Designing a minibinder for a DUF2268 domain-containing protein

The starting design is a 94-residue, four-helix minibinder set against a DUF2268 domain-containing protein from Paracoccaceae.

Target: MTWHLHFLNARGQLDRWRPAVEEGVEKVRRRCARVVEALPAADFVVRAEPGGAIPEIGHVGQSPAPGVIFLTLDPTNPALVTHMGAAFERMVAHEVHHALRWEGPGYGDSLGEALVSEGLAGQFVRLLFQSPPEPWERSTPNAALREAAGRARTQWDATDYGHARWFYGRGELGRWTGYALGYRLVGLWLSERPGRSAADAAHEPAASFRPLLDRLAALGC

Starting design: MRNEAAKEELEELMEQLEKIISKNAPSLAADYMFDQHDRLLESGTAEELAAFVQRAINQINIYIAFGGERFRDSLPRLLEIRRRLRRVAREFRA

A model of the two together, with the target as the first chain:
Amino acid sequence: MTWHLHFLNARGQLDRWRPAVEEGVEKVRRRCARVVEALPAADFVVRAEPGGAIPEIGHVGQSPAPGVIFLTLDPTNPALVTHMGAAFERMVAHEVHHALRWEGPGYGDSLGEALVSEGLAGQFVRLLFQSPPEPWERSTPNAALREAAGRARTQWDATDYGHARWFYGRGELGRWTGYALGYRLVGLWLSERPGRSAADAAHEPAASFRPLLDRLAALGC
Amino acid sequence: MRNEAAKEELEELMEQLEKIISKNAPSLAADYMFDQHDRLLESGTAEELAAFVQRAINQINIYIAFGGERFRDSLPRLLEIRRRLRRVAREFRA
């Protein structure tokens, strides 16, 4: 499978960053090839968007469709200068896992499917880089995580759960709660299955992870 | 003062947009926009709010271009939200 980079660069805002993007995506492709039997088809659409990224790192990824990955850079954010290396590679790898999942069950429409899709992507980054959890994956104290797991038990199949409420703090849940919960849920699932990894579980149905939610809702009491 | 009505309309439009995104394609959500939303509504300058509205418009354009069948039934509502956001952006710039 061939990966193609497409730079939306009519005004030259990406000129400075093109080498780092090309190098980072190629490094991720090589890492993925060591653990994934077949790389996903991928068109990477690279764009510059002032104010349009995660403030702490200056970039954001999106996987809007099968085979399509958006890499958005904020050229006005000084954090971008220091985050175009390993942090960028980890972001790209996160989106590549979504692309792998699009070749099977997809991201899904329910809360449970979103938690698993994001959790698998986070654990895939850990697999490739032996990296600690990202800030959004370690953002939630155990008590809040236990409470969120309880809520997730009742809303697992809901399709109107409020994605921004779960993942970006628009509501009662803290910022990034869904990332932290999904990471821990998938991490627990993998810890009980030492022959499995986030790579070979890319197409695992979200339902397979649901029973472990009860353990997170009870953990640390 | 004149911006308060525009801010109220922005909040309504972003709520409508969030519902469409969350229902149809969570992976397409620009949920990172909501990471700054409350702060900008509370204390953002008119210039900062206009820029935020333009980012929301840009994200709607992505949903239209790449959302495929998932947004077919929501397309009229997305176009209406985009039109109203363009008006809101002009009010913040005036």

The binder's second helix lies along the target helix bearing His163 and Tyr168, with Asp35 pairing with target Arg175. Its third helix crosses the target's Glu49, Pro64 and Phe70, and from its fourth, Arg70 reaches target Trp102. All structures and outcomes here are computed, with the predicted interface judged and nothing measured. Each candidate mutates the template, meaning the best binder so far.

Candidate 1. What does E15D do in the first helix? Prediction: it is computed to be neutral, and the template stays. Glu15 only grazes target Arg170, whereas the shorter Asp15 forms a salt bridge with it. An added charge pair need not improve a design.

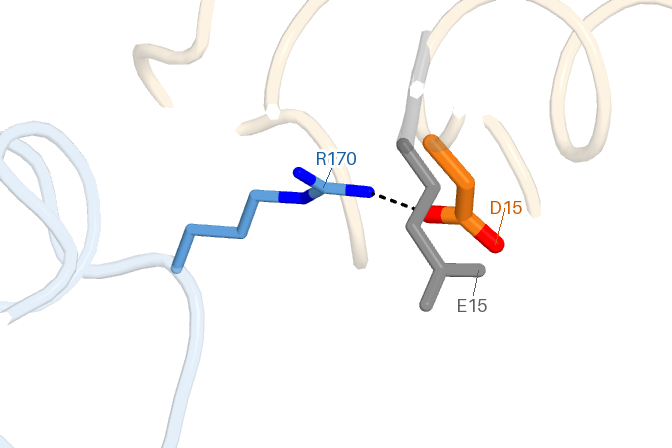
E15D beside target Arg170, with the old side chain gray, the new one orange and target residues blue. Dashes in these pictures mark polar contacts in a single prediction; the text follows the consensus of the predictions, so the two can differ.

Candidate 2. What about I60V, in the third helix? Prediction: it is expected to hurt, and is dropped. Ile60 has no lasting target contact, yet removing one methyl group leaves the binder without a reliable placement. The contacts do not say why.

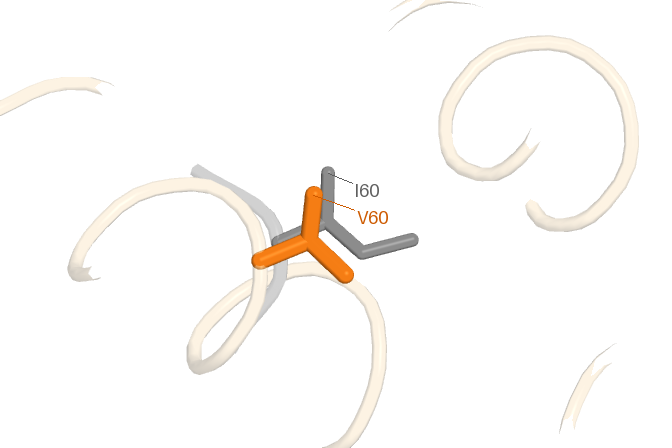
I60V, with no target residue near enough to draw.

Candidate 3. How do E15D, D35E, I60V and A89Q fare together? Prediction: they are computed to be highly favorable, and become the template. Asp15 pairs with target Arg170, the longer Glu35 keeps target Arg175 and Tyr168, and positions 60 and 89 stay off the interface. The binder shifts: its Ala25, Ser27 and Leu28 gain the target's Pro64, Gln62 and Ile54 respectively, while its Tyr32 and His37 lose contacts. Neither E15D nor I60V helps alone, and the other two are never isolated, so the credit belongs to the set.

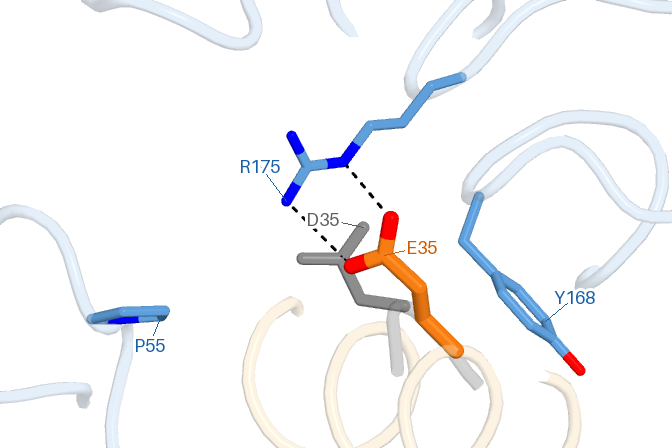
D35E with target Pro55, Tyr168 and Arg175.

Candidate 4. What follows from D31E, Y32K and D38Y, all in the second helix? Prediction: they are expected to hurt badly, and are discarded. In the template, Asp31 hydrogen-bonds to target His163, Tyr32 rests against target Ala53 and Pro55, and Asp38 pairs with target Arg170. Changing all three leaves no dependable binding position, and the blame cannot be divided.

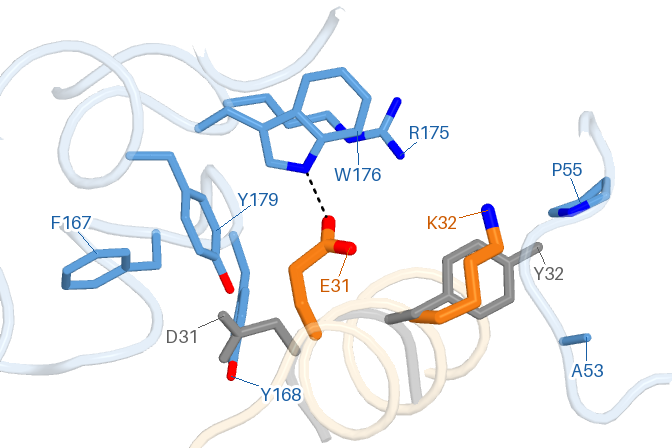
D31E and Y32K with target residues including Ala53, Pro55 and Tyr168.

Candidate 5. Does N3F, near the amino terminus, matter? Prediction: it is computed to be very unfavorable, so the template stands. Neither side chain holds a target contact. Elsewhere, binder Ile62 loses target Pro64 and binder Gln59 gains a hydrogen bond to target Arg47, but the link to position 3 is unexplained.

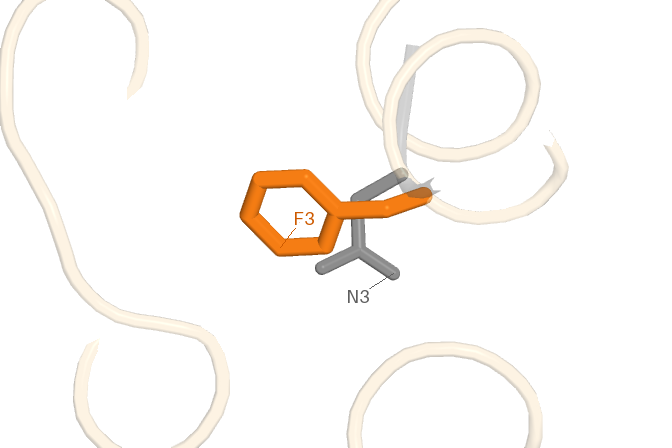
N3F, with no target residue in drawing range.

Candidate 6. What does the larger ring of F34W do in the second helix? Prediction: it is expected to make little difference, and is not kept. Phe34 has no persistent contact in this template, while Trp34 meets target Tyr168 and Arg170. Other contacts come and go, including the loss of binder Asp31's bond to target His163, so gains and losses may cancel.

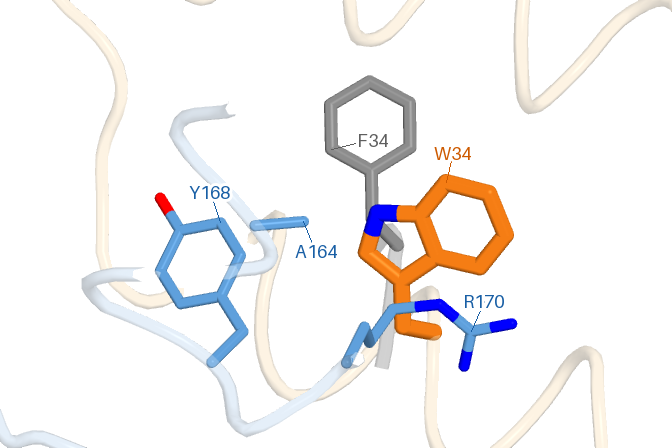
F34W with target Ala164, Tyr168 and Arg170.

Candidate 7. What comes of reversing a fourth-helix charge with R86E? Prediction: it is expected to help, and joins the template. Neither residue engages the target. A more negative binder might suit this arginine-bearing site, though no contact demonstrates that.

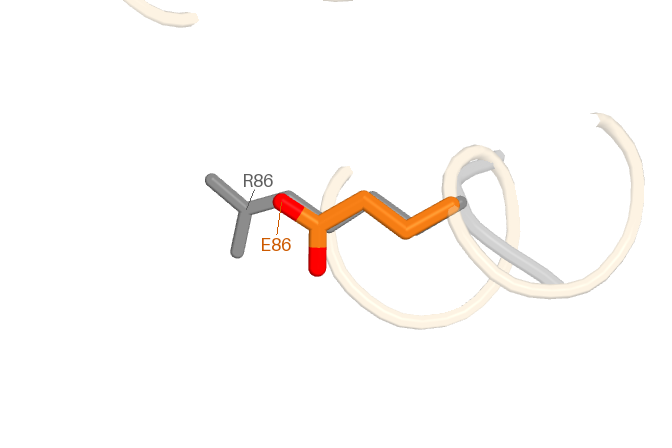
R86E, with no target residue close enough to show.

Candidate 8. How do E18G, in the first helix, and I62E and Y63F, in the third, turn out? Prediction: the set is computed to be unfavorable, and is left behind. Gly18 gives up light contacts around target Ala164. Glu62 gains a salt bridge to target Arg47 but loses Ile62's contact with target Pro64. Phe63, lacking a hydroxyl, cannot keep the hydrogen bond to target Gln62. Any of these could contribute.

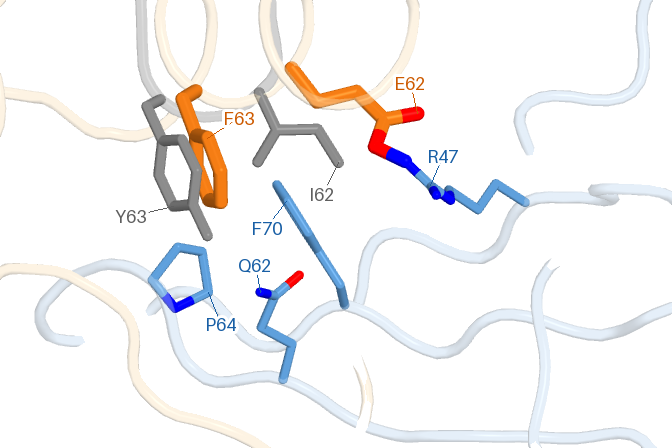
I62E and Y63F with target Arg47, Gln62, Pro64 and Phe70.

Candidate 9. What happens with R55G and G67M in the third helix, plus R70W in the fourth? Prediction: they are expected to hurt severely, leaving the template unchanged. Gly55 has no side chain to replace Arg55's hydrogen bond to the backbone of target Gly51. Met67 loses glycine's faint contacts, and Trp70 leaves target Trp102 for target Ala65 and Pro66.

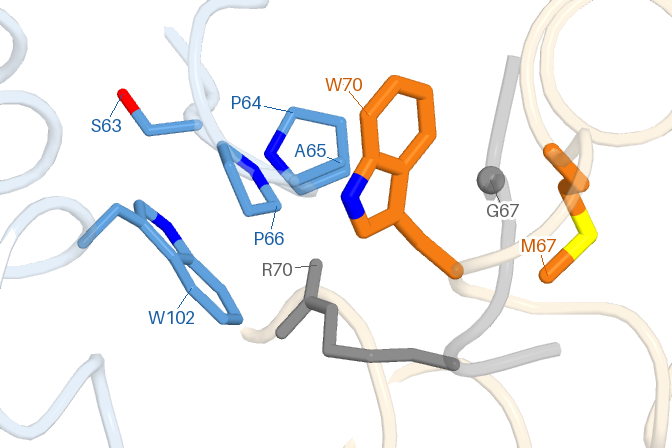
R70W and G67M with target residues including Pro64, Ala65, Pro66 and Trp102.

Candidate 10. And R70Y alone? Prediction: it is computed to be strongly unfavorable, and is set aside. Tyr70 still touches target Trp102 and adds target Pro66, while binder Tyr32, Glu35 and Tyr63 each lose a contact. Arginine's flexible, positive side chain may suit the tryptophan ring better, as such pairs can make cation–pi interactions.

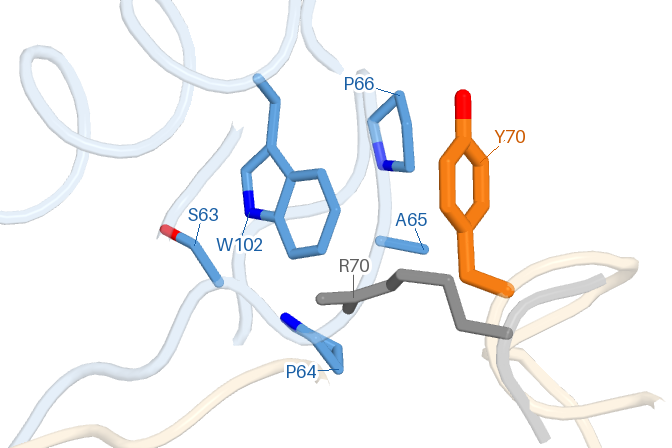
R70Y with target residues including Pro66 and Trp102.

Candidate 11. What does a smaller side chain, F34V, do? Prediction: it is expected to hurt greatly, so phenylalanine stays. Phe34 touches target Arg170 in the current template, as does Val34, but binder Asp31, Glu35 and Asn58 lose contacts. Since tryptophan is tolerated, this position probably prefers a large aromatic group; valine is also a poorer helix former.

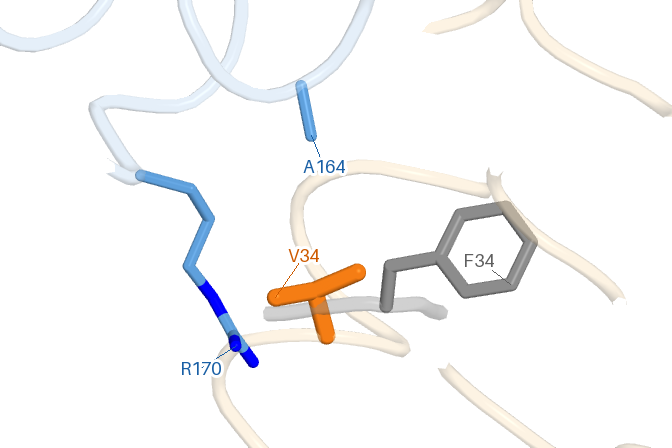
F34V with target Ala164 and Arg170.

Candidate 12. Where do K23E, R55E, Q59S and R70A, spread over three helices, lead? Prediction: they are computed to be very unfavorable, and none is kept. No convincing complex emerges. The template's Lys23 pairs with target Asp109 and its Arg55 lies against target Glu49, so both reversals could bring like charges together. Gln59's bond to target Gln62 and Arg70's contact with target Trp102 are also at stake.

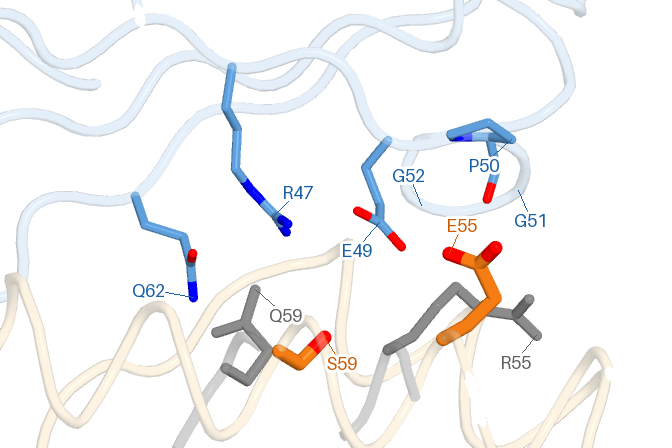
R55E and Q59S with target residues including Glu49, Gly51 and Gln62.

Candidate 13. What of S27I, in the loop before the second helix, with D38L and R70Q? Prediction: a large unfavorable effect is computed, and the template holds. Again the binder's placement is uncertain. The mutations replace a small residue beside target Gln62, the acid paired with target Arg170, and the arginine against target Trp102. Their separate costs are unknown.

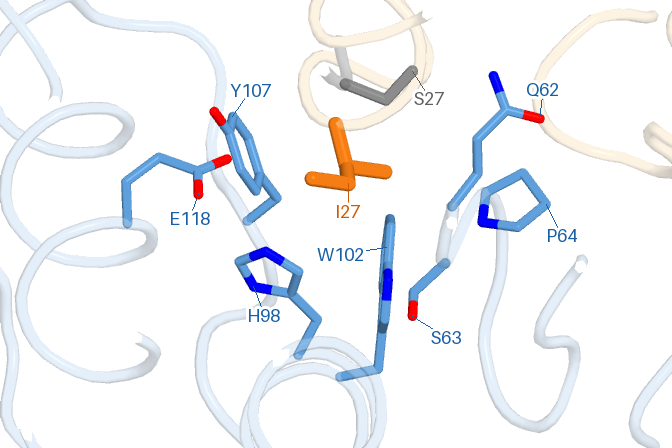
S27I with target residues including Gln62, Pro64 and Tyr107.

Candidate 14. How does I62D fare by itself? Prediction: it is expected to hurt considerably, and is not adopted. Like Glu62 earlier, Asp62 pairs with target Arg47 and keeps target Phe70 but loses target Pro64. The salt bridge apparently cannot replace isoleucine's nonpolar coverage.

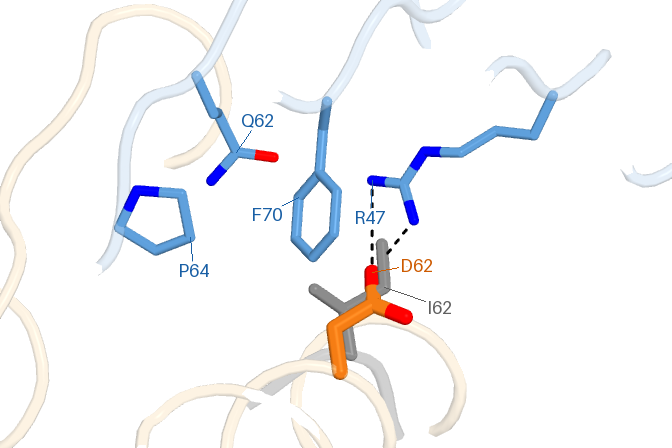
I62D with target Arg47, Pro64 and Phe70.

Candidate 15. What about the interface-helix mutations D31E, Q54L and I62V? Prediction: together they are computed to be highly unfavorable, and are dropped. Glu31 trades target His163 for target Arg175 and Trp176, and Leu54 loses a glancing contact with target Glu49. Val62 reaches only target Phe70, which fits a need for nonpolar bulk, although it is not tested alone.

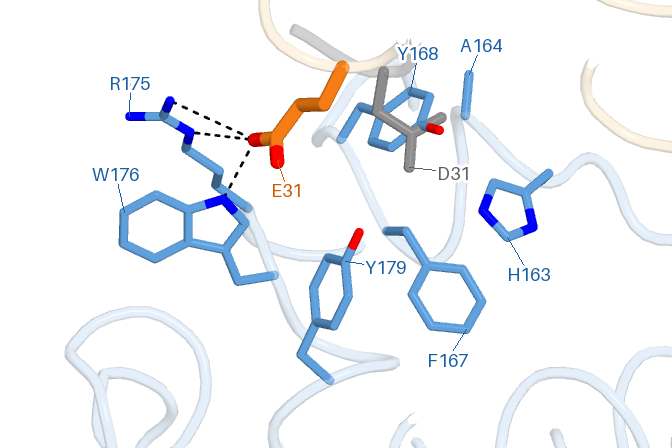
D31E with target residues including His163, Arg175 and Trp176.

Candidate 16. What does K19P do within the first helix? Prediction: it is expected to help, and enters the template. Neither residue contacts the target steadily. Binder Leu28 gains target Trp176, while binder Tyr63 and Phe66 lose contacts. Proline often kinks helices and might reposition this one, but the cause of the gain is unclear.

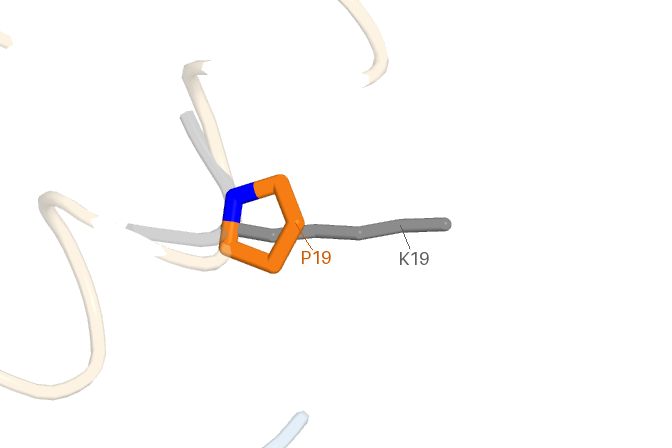
K19P, with no target residue near enough to appear.

Candidate 17. How do Q16R, L28Q and R77E, in the first, second and fourth helices, perform? Prediction: they are computed to be favorable, and all carry forward. Positions 16 and 77 stay clear of the target. Gln28 gives up leucine's contacts with target Val60 and Trp176, keeps target Ile54, Tyr168 and Tyr179, and adds a hydrogen bond to Tyr168. An amide plausibly suits these tyrosines, but its contribution is not isolated.

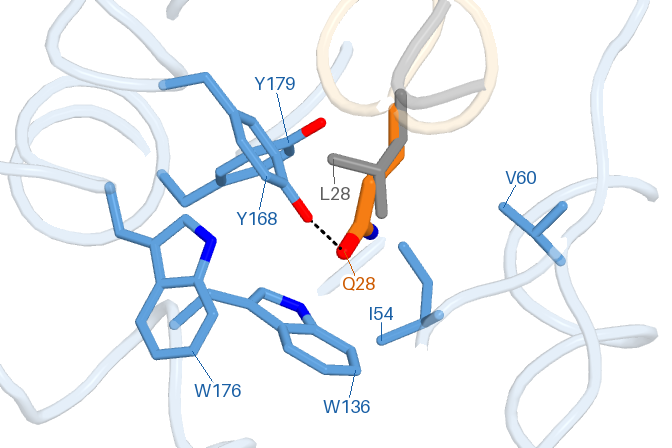
L28Q with target residues including Ile54, Tyr168 and Tyr179.

Candidate 18. What results from A25K and S27R in the loop, with N58D in the third helix? Prediction: they are expected to hurt badly, so the template remains. Lys25 leaves target Pro64, and Arg27 leaves target Gln62 for target His94, Glu95 and Glu118. Asp58 replaces a hydrogen bond to target Glu49 with a likely repulsion, and binder Gln28 loses target Tyr168.

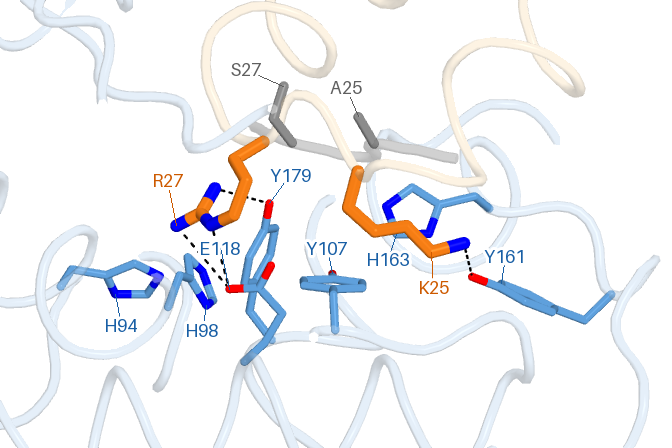
S27R and A25K with target residues including His94, Tyr107 and Glu118.

The best design is candidate 17, computed to be far more favorable than the start, with a confidently predicted interface. It carries E15D, Q16R, K19P, L28Q, D35E, I60V, R77E, R86E and A89Q.

Final design: MRNEAAKEELEELMDRLEPIISKNAPSQAADYMFEQHDRLLESGTAEELAAFVQRAINQVNIYIAFGGERFRDSLPELLEIRRRLERVQREFRA

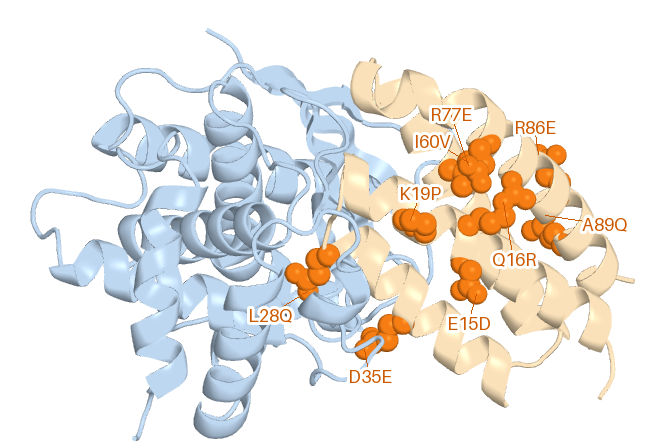
The final complex, with the target pale blue, the binder pale orange and side chains that differ from the start as orange spheres.

What does this target want? Along the binder's second helix, the predictions favor Gln28 and Tyr32 against target Ile54 and Tyr168, Asp31 bonding to target His163, a large aromatic at 34, and acids at 35 and 38 facing target Arg175 and Arg170. Further along the binder, they favor Arg55 and neutral Asn58 near target Glu49, nonpolar Ile62 across target Pro64 and Phe70, and Arg70 against target Trp102. Small residues at binder positions 25 and 27 appear to suit the loop.

The evidence is most direct at binder positions 34, 62 and 70, where valine, aspartate and tyrosine respectively are each strongly unfavorable alone; the other preferences rest on contacts and combined mutations. The predictions argue against placing acids beside target Glu49, enlarging the loop residues, or trading nonpolar coverage for a salt bridge. They also caution against treating any position as free, since mutations with no target contact move the outcome in both directions.